Substitutions in a nanobody designed against an HdeA/HdeB family protein

The target is an HdeA/HdeB family protein from Qipengyuania: MNKSSFSVAALAIASIATSPLAAKESENEKSMRQIAECGYVIYQVEREGIALEYGAETWDSIVSQVSQGTGLEARPYLEMAQAKYKRMERKMGADYTFERLKKRALECNAQL

The starting nanobody, numbered sequentially rather than by an antibody scheme: EVQLVESGGGLVQAGGSLRLSCVASGISVSTSLMAWYRQPPGNERDWVATILGGNTFYADSVKGRFTVSRDNAKNTLYLQMNSLEPEDTATYYCWDFRTNIWGQGTLVTVSS

All structures and outcomes here come from predictions of the interface and its quality, and none has been tested by experiment.

The first variant carries Asn55Thr in CDR2, where the asparagine rests against target Ser31 and Gln34. It is far inferior by the score, and the starting sequence remains the working design. No reliable binding pose emerges, possibly because a side chain branched close to the backbone fits this loop poorly.

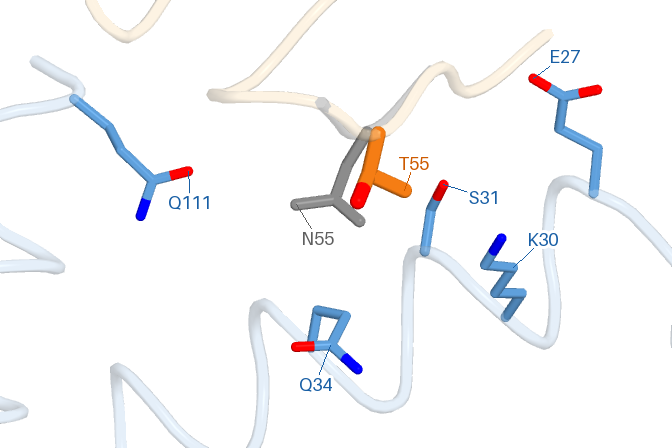
Asn55Thr overlaid on the earlier pose near target Ser31 and Gln34, with the old side chain gray, the new one orange and target residues blue. Each close-up shows one of several predicted models, with close polar atoms joined by dashes; only those that persist from model to model count as bonds in the text.

Thr31Asn alters a CDR1 residue that only grazes target Ala110, Gln111 and Leu112. By the score this variant is far superior, and it becomes the working design. Asparagine brushes the same residues, so the contacts do not explain the gain, although an amide may suit the polar groups around target Gln111.

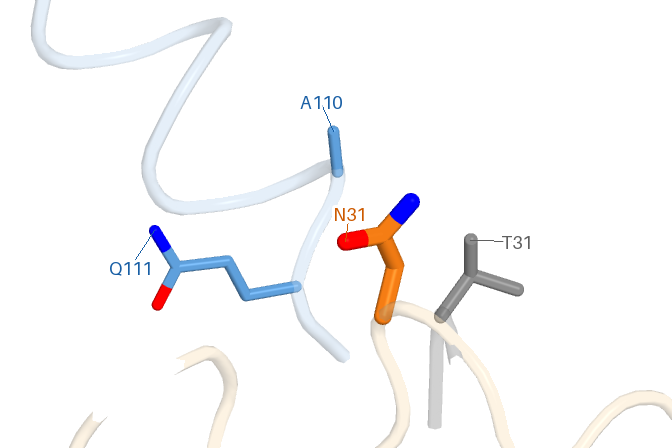
Thr31Asn beside target Ala110 and Gln111.

In CDR3, Arg98Tyr replaces an arginine that forms a salt bridge with target Glu53 and a hydrogen bond to the backbone of target Leu112. The variant scores as far inferior and is set aside. It cannot be placed on the target with confidence, which suggests that a neutral ring is a poor substitute for a flexible, positively charged donor.

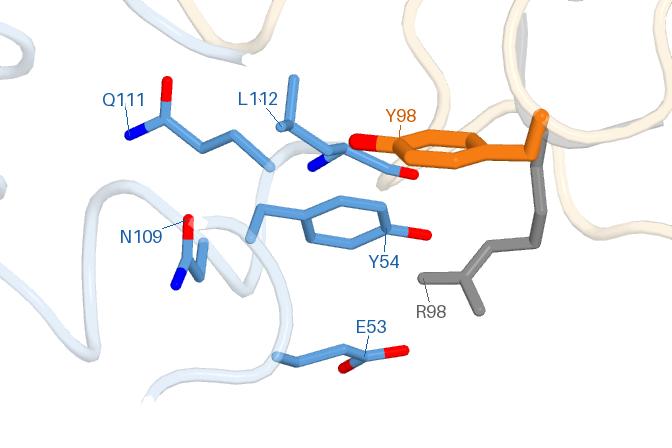
Arg98Tyr overlaid on the earlier pose near target Glu53, Tyr54 and Leu112.

Asn31Ser shortens the CDR1 side chain that lightly touches target Ala110, Gln111 and Leu112. The result is inferior, so Asn31 stays. Serine keeps the same faint contacts. Since both serine and threonine trail asparagine, the longer amide may serve better here than a short hydroxyl side chain.

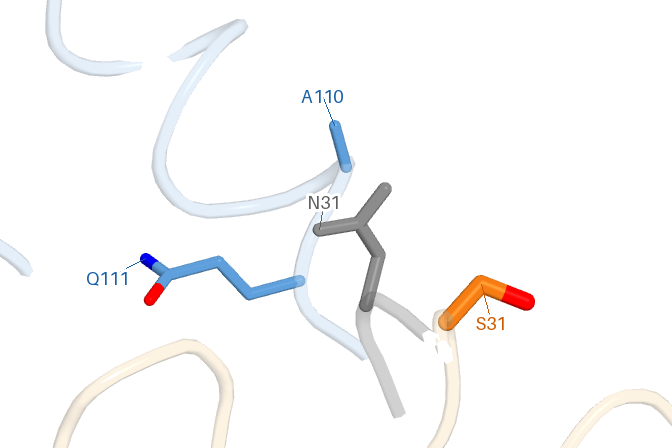
Asn31Ser beside target Ala110 and Gln111.

Tyr58Met changes a CDR2 residue that lies against target Glu27 and makes a backbone hydrogen bond to target Asn28. The score rates it inferior, and tyrosine is retained. Methionine preserves the hydrogen bond but loses the packing, probably because a thin chain cannot cover the glutamate as a flat ring does.

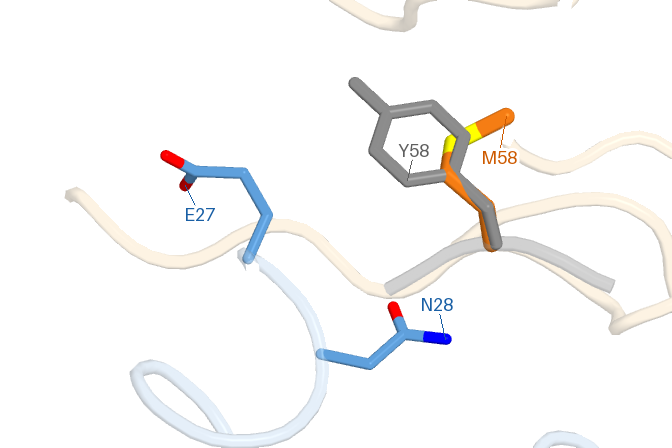
Tyr58Met with target Glu27 and Asn28.

The substitution Phe97Ser falls in CDR3, where the phenylalanine sits against target Tyr54, Thr58 and Leu112. This variant is inferior by a wide margin and is dropped. The prediction finds no dependable pose, and small, polar serine presumably cannot supply the nonpolar surface that the ring offers this patch.

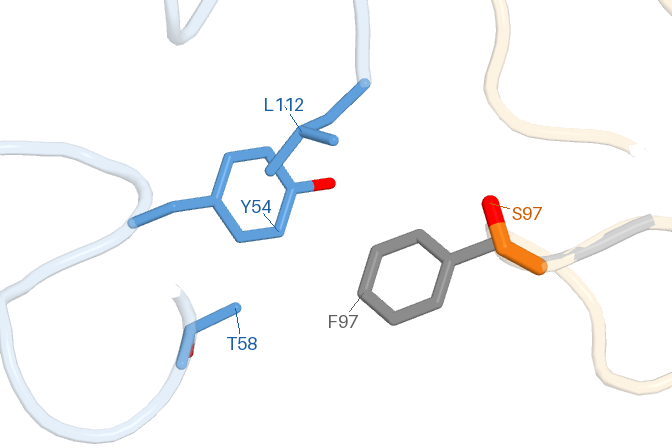
Phe97Ser overlaid on the earlier pose near target Tyr54, Thr58 and Leu112.

Phe57Leu replaces a CDR2 ring that contacts target Ser31, Met32, Ile35, Val66 and Thr70. It proves superior by the score and joins Asn31 in the working design. Leucine gives up Met32 but keeps the other contacts, while binder Leu52 now reaches target Ile35. A smaller hydrophobic side chain may let the loop settle more closely against these helices.

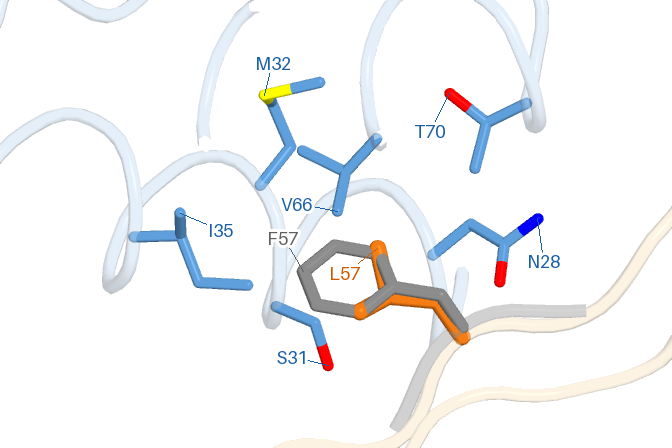
Phe57Leu among target Ser31, Met32, Ile35, Val66 and Thr70.

Also in CDR2, Leu52Ala trims a side chain that meets target Ile35, Trp59, Gln111 and Leu112. The outcome is far inferior, and Leu52 is kept. No trustworthy pose is obtained, most likely because a methyl group leaves this largely hydrophobic space unfilled.

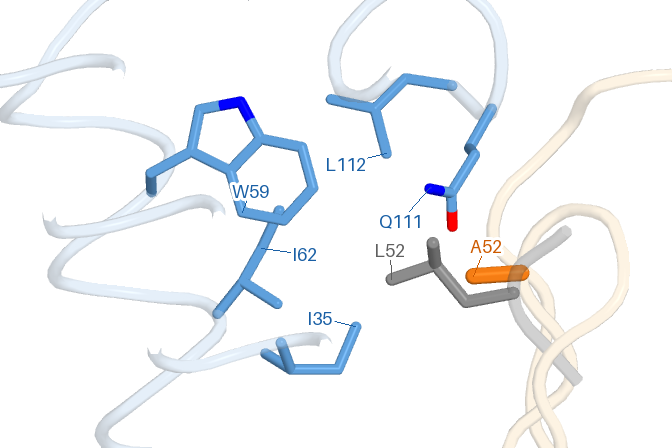
Leu52Ala with target Ile35, Trp59, Gln111 and Leu112.

Leu33Phe enlarges a CDR1 residue that packs against target Ile62 and Leu112. The variant is superior and is adopted, so the working design now carries Asn31, Phe33 and Leu57. Phenylalanine keeps both contacts and restores a main-chain hydrogen bond with target Gln111 that is present in the starting model, although binder Leu52 loses contact with target Trp59. The ring may fill the space beside Ile62 and Leu112 more completely.

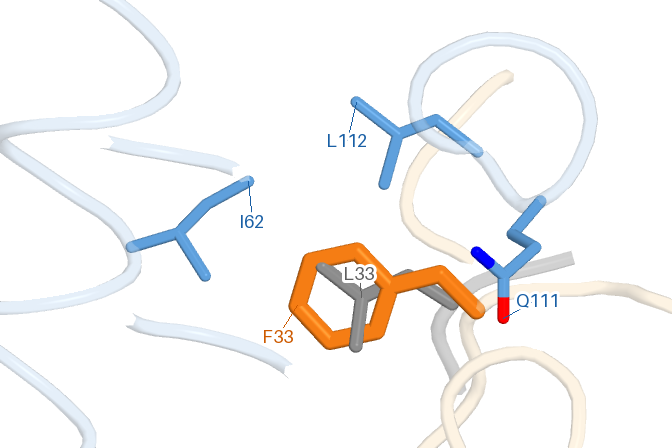
Leu33Phe with target Ile62, Gln111 and Leu112.

At the neighboring CDR1 position, Ser32Gln lengthens a residue that makes only glancing contact with target Gln111. By the score it is inferior, and serine remains. Glutamine skims target Ala110, Gln111 and Leu112 without a firm interaction, so its extra length may bring bulk and flexibility for little return.

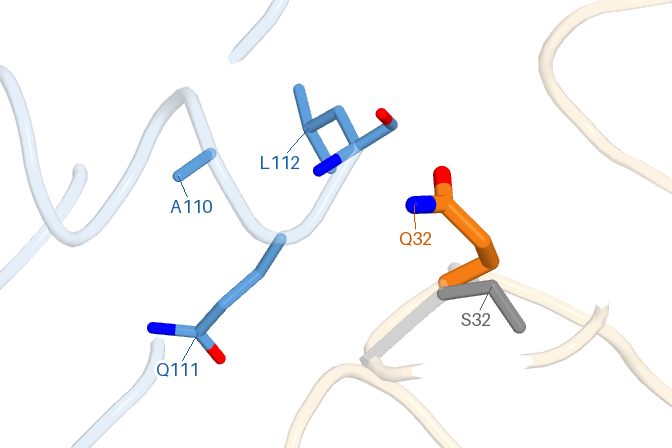
Ser32Gln near target Ala110, Gln111 and Leu112.

Phe33Tyr adds a hydroxyl to the binder residue that rests on target Ile62 and Leu112 and shares a main-chain hydrogen bond with target Gln111. The two designs are about level by the score, and Phe33 stays. Tyrosine retains the packing and gains a hydrogen bond to target Gln65, but loses the one with Gln111. These changes may offset each other, leaving the aromatic ring as the useful feature.

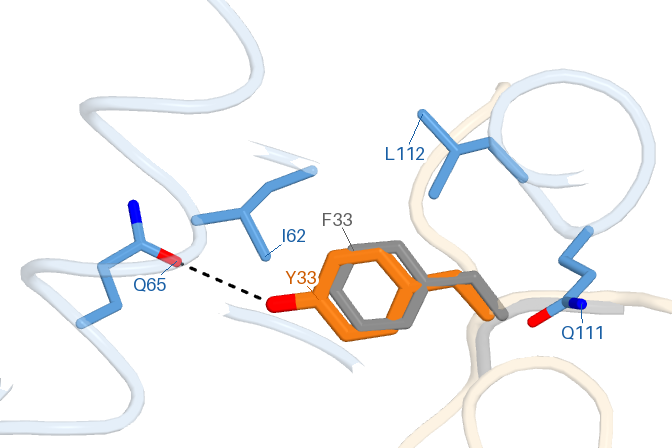
Phe33Tyr with target Ile62, Gln65, Gln111 and Leu112.

Leu52Ile moves the branch point of the CDR2 side chain now touching target Ile35, Gln111 and Leu112. The score is essentially unchanged, and the working design keeps leucine. Isoleucine packs only against Ile35, while binder Asn55 gains a hydrogen bond to target Gln111. Similar hydrophobic bulk and the new bond plausibly make up for the lost contacts.

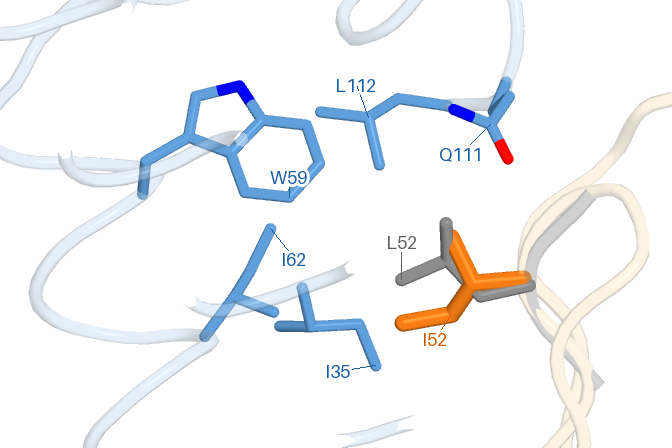
Leu52Ile with target Ile35, Trp59, Gln111 and Leu112.

Tyr58Met is tried again, now alongside Phe33 and Leu57, with the tyrosine still against target Glu27 and hydrogen bonded through the backbone to target Asn28. It is inferior here too and is not retained. Only the hydrogen bond survives at this position. A new one from binder framework Tyr37 to target Gln65 apparently does not repay the lost ring packing.

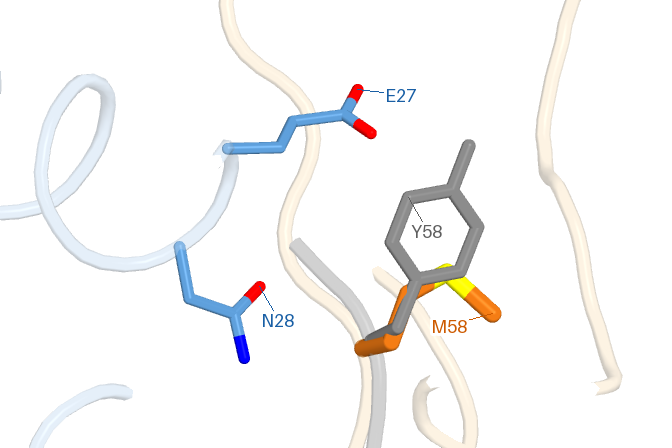
Tyr58Met beside target Glu27 and Asn28.

Arg98Tyr also recurs, in a working design whose arginine bonds to the backbone of target Leu112 but shows no salt bridge. The variant is far inferior, so Arg98 stays. Tyrosine lies against target Tyr54 instead of making that bond. Binder Phe33 also loses its hydrogen bond with target Gln111, and binder Asn55 and Phe97 lose their packing against target Gln34 and Leu112, respectively. Arginine's hold on the end of the target chain may therefore help seat all three loops.

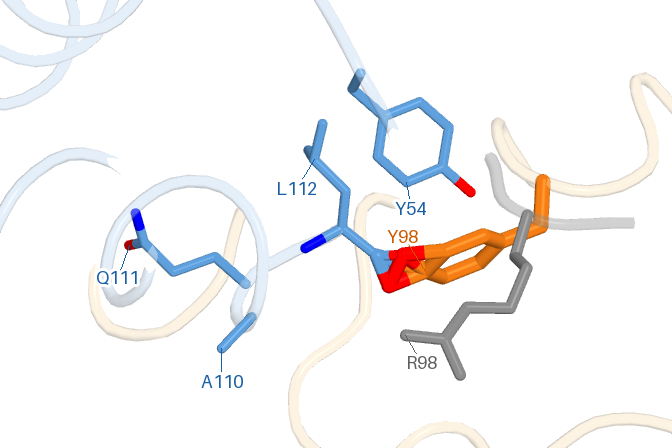
Arg98Tyr with target Tyr54, Gln111 and Leu112.

Leu52Ala is repeated with Phe33 present, where the leucine contacts target Ile35, Gln111 and Leu112 but no longer Trp59. Once more the score marks it far inferior, and it is discarded. Its placement is again uncertain. Together with the tolerance of isoleucine, this points to a need for hydrophobic volume more than for one exact shape.

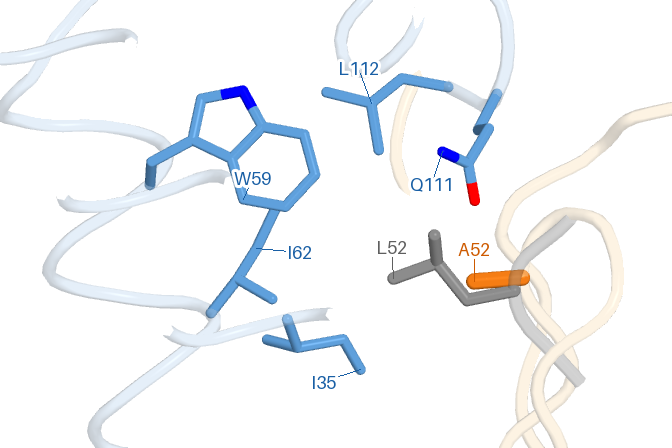
Leu52Ala among target Ile35, Ile62, Gln111 and Leu112.

Ala59Ser adds a hydroxyl to a CDR2 residue that just reaches target Gly69. The variant is comparable by the score, and alanine is kept. Serine makes the same marginal contact, as might be expected at the rim of the interface.

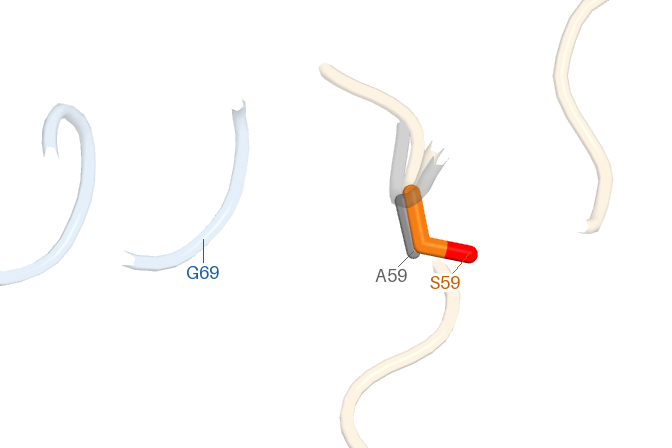
Ala59Ser near target Gly69.

Ser32Asp places a negative charge in CDR1, where serine grazes target Gln111. This variant is inferior, leaving the working design as it is. Aspartate touches target Gln111 and Leu112 only lightly. Because neutral glutamine is also inferior here, size or loop geometry may matter more than charge.

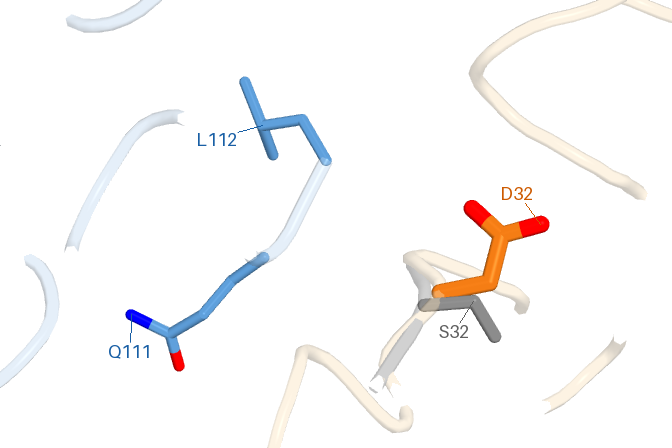
Ser32Asp near target Gln111 and Leu112.

The best design overall carries Thr31Asn, Leu33Phe and Phe57Leu, is far superior to the start by the score, and has a confidently predicted interface: EVQLVESGGGLVQAGGSLRLSCVASGISVSNSFMAWYRQPPGNERDWVATILGGNTLYADSVKGRFTVSRDNAKNTLYLQMNSLEPEDTATYYCWDFRTNIWGQGTLVTVSS

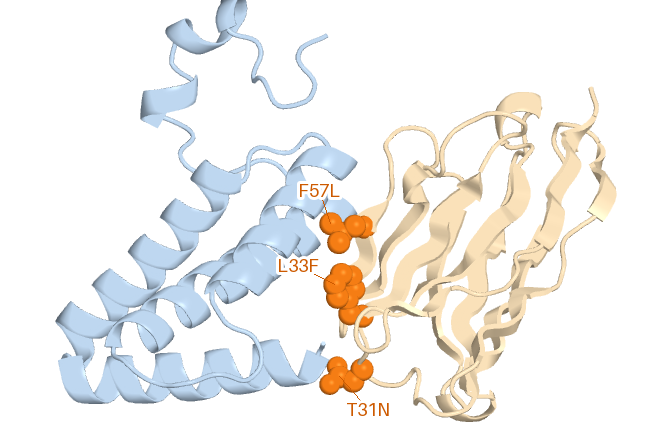
The final complex, with the target pale blue, the binder pale orange, and binder Asn31, Phe33 and Leu57 as orange spheres.

Against this target, the predictions favor a binder that lays hydrophobic side chains on the helices and around the terminal Leu112. Binder position 33 does best with an aromatic ring against target Ile62 and Leu112, and position 52 with leucine or isoleucine against target Ile35. At position 57, leucine is preferred to phenylalanine beside target Ser31, Val66 and Thr70. Rings are favored at binder positions 58 and 97, covering target Glu27 and Tyr54, respectively. Framework Trp47 lies on target Gly69 and Thr70, and binder Thr56 hydrogen bonds to target Glu27 and Ser31, though neither binder position is varied.

Among the binder's polar residues, the predictions favor Asn31, which packs against target Gln111 in the final model, Asn55 beside target Ser31 and Gln34, and Arg98 bonded to the backbone of target Leu112. Position 59 accepts alanine or serine. They weigh most heavily against alanine at 52, threonine at 55, serine at 97, tyrosine at 98 and a return to threonine at 31, and more moderately against serine at 31, glutamine or aspartate at 32, and methionine at 58.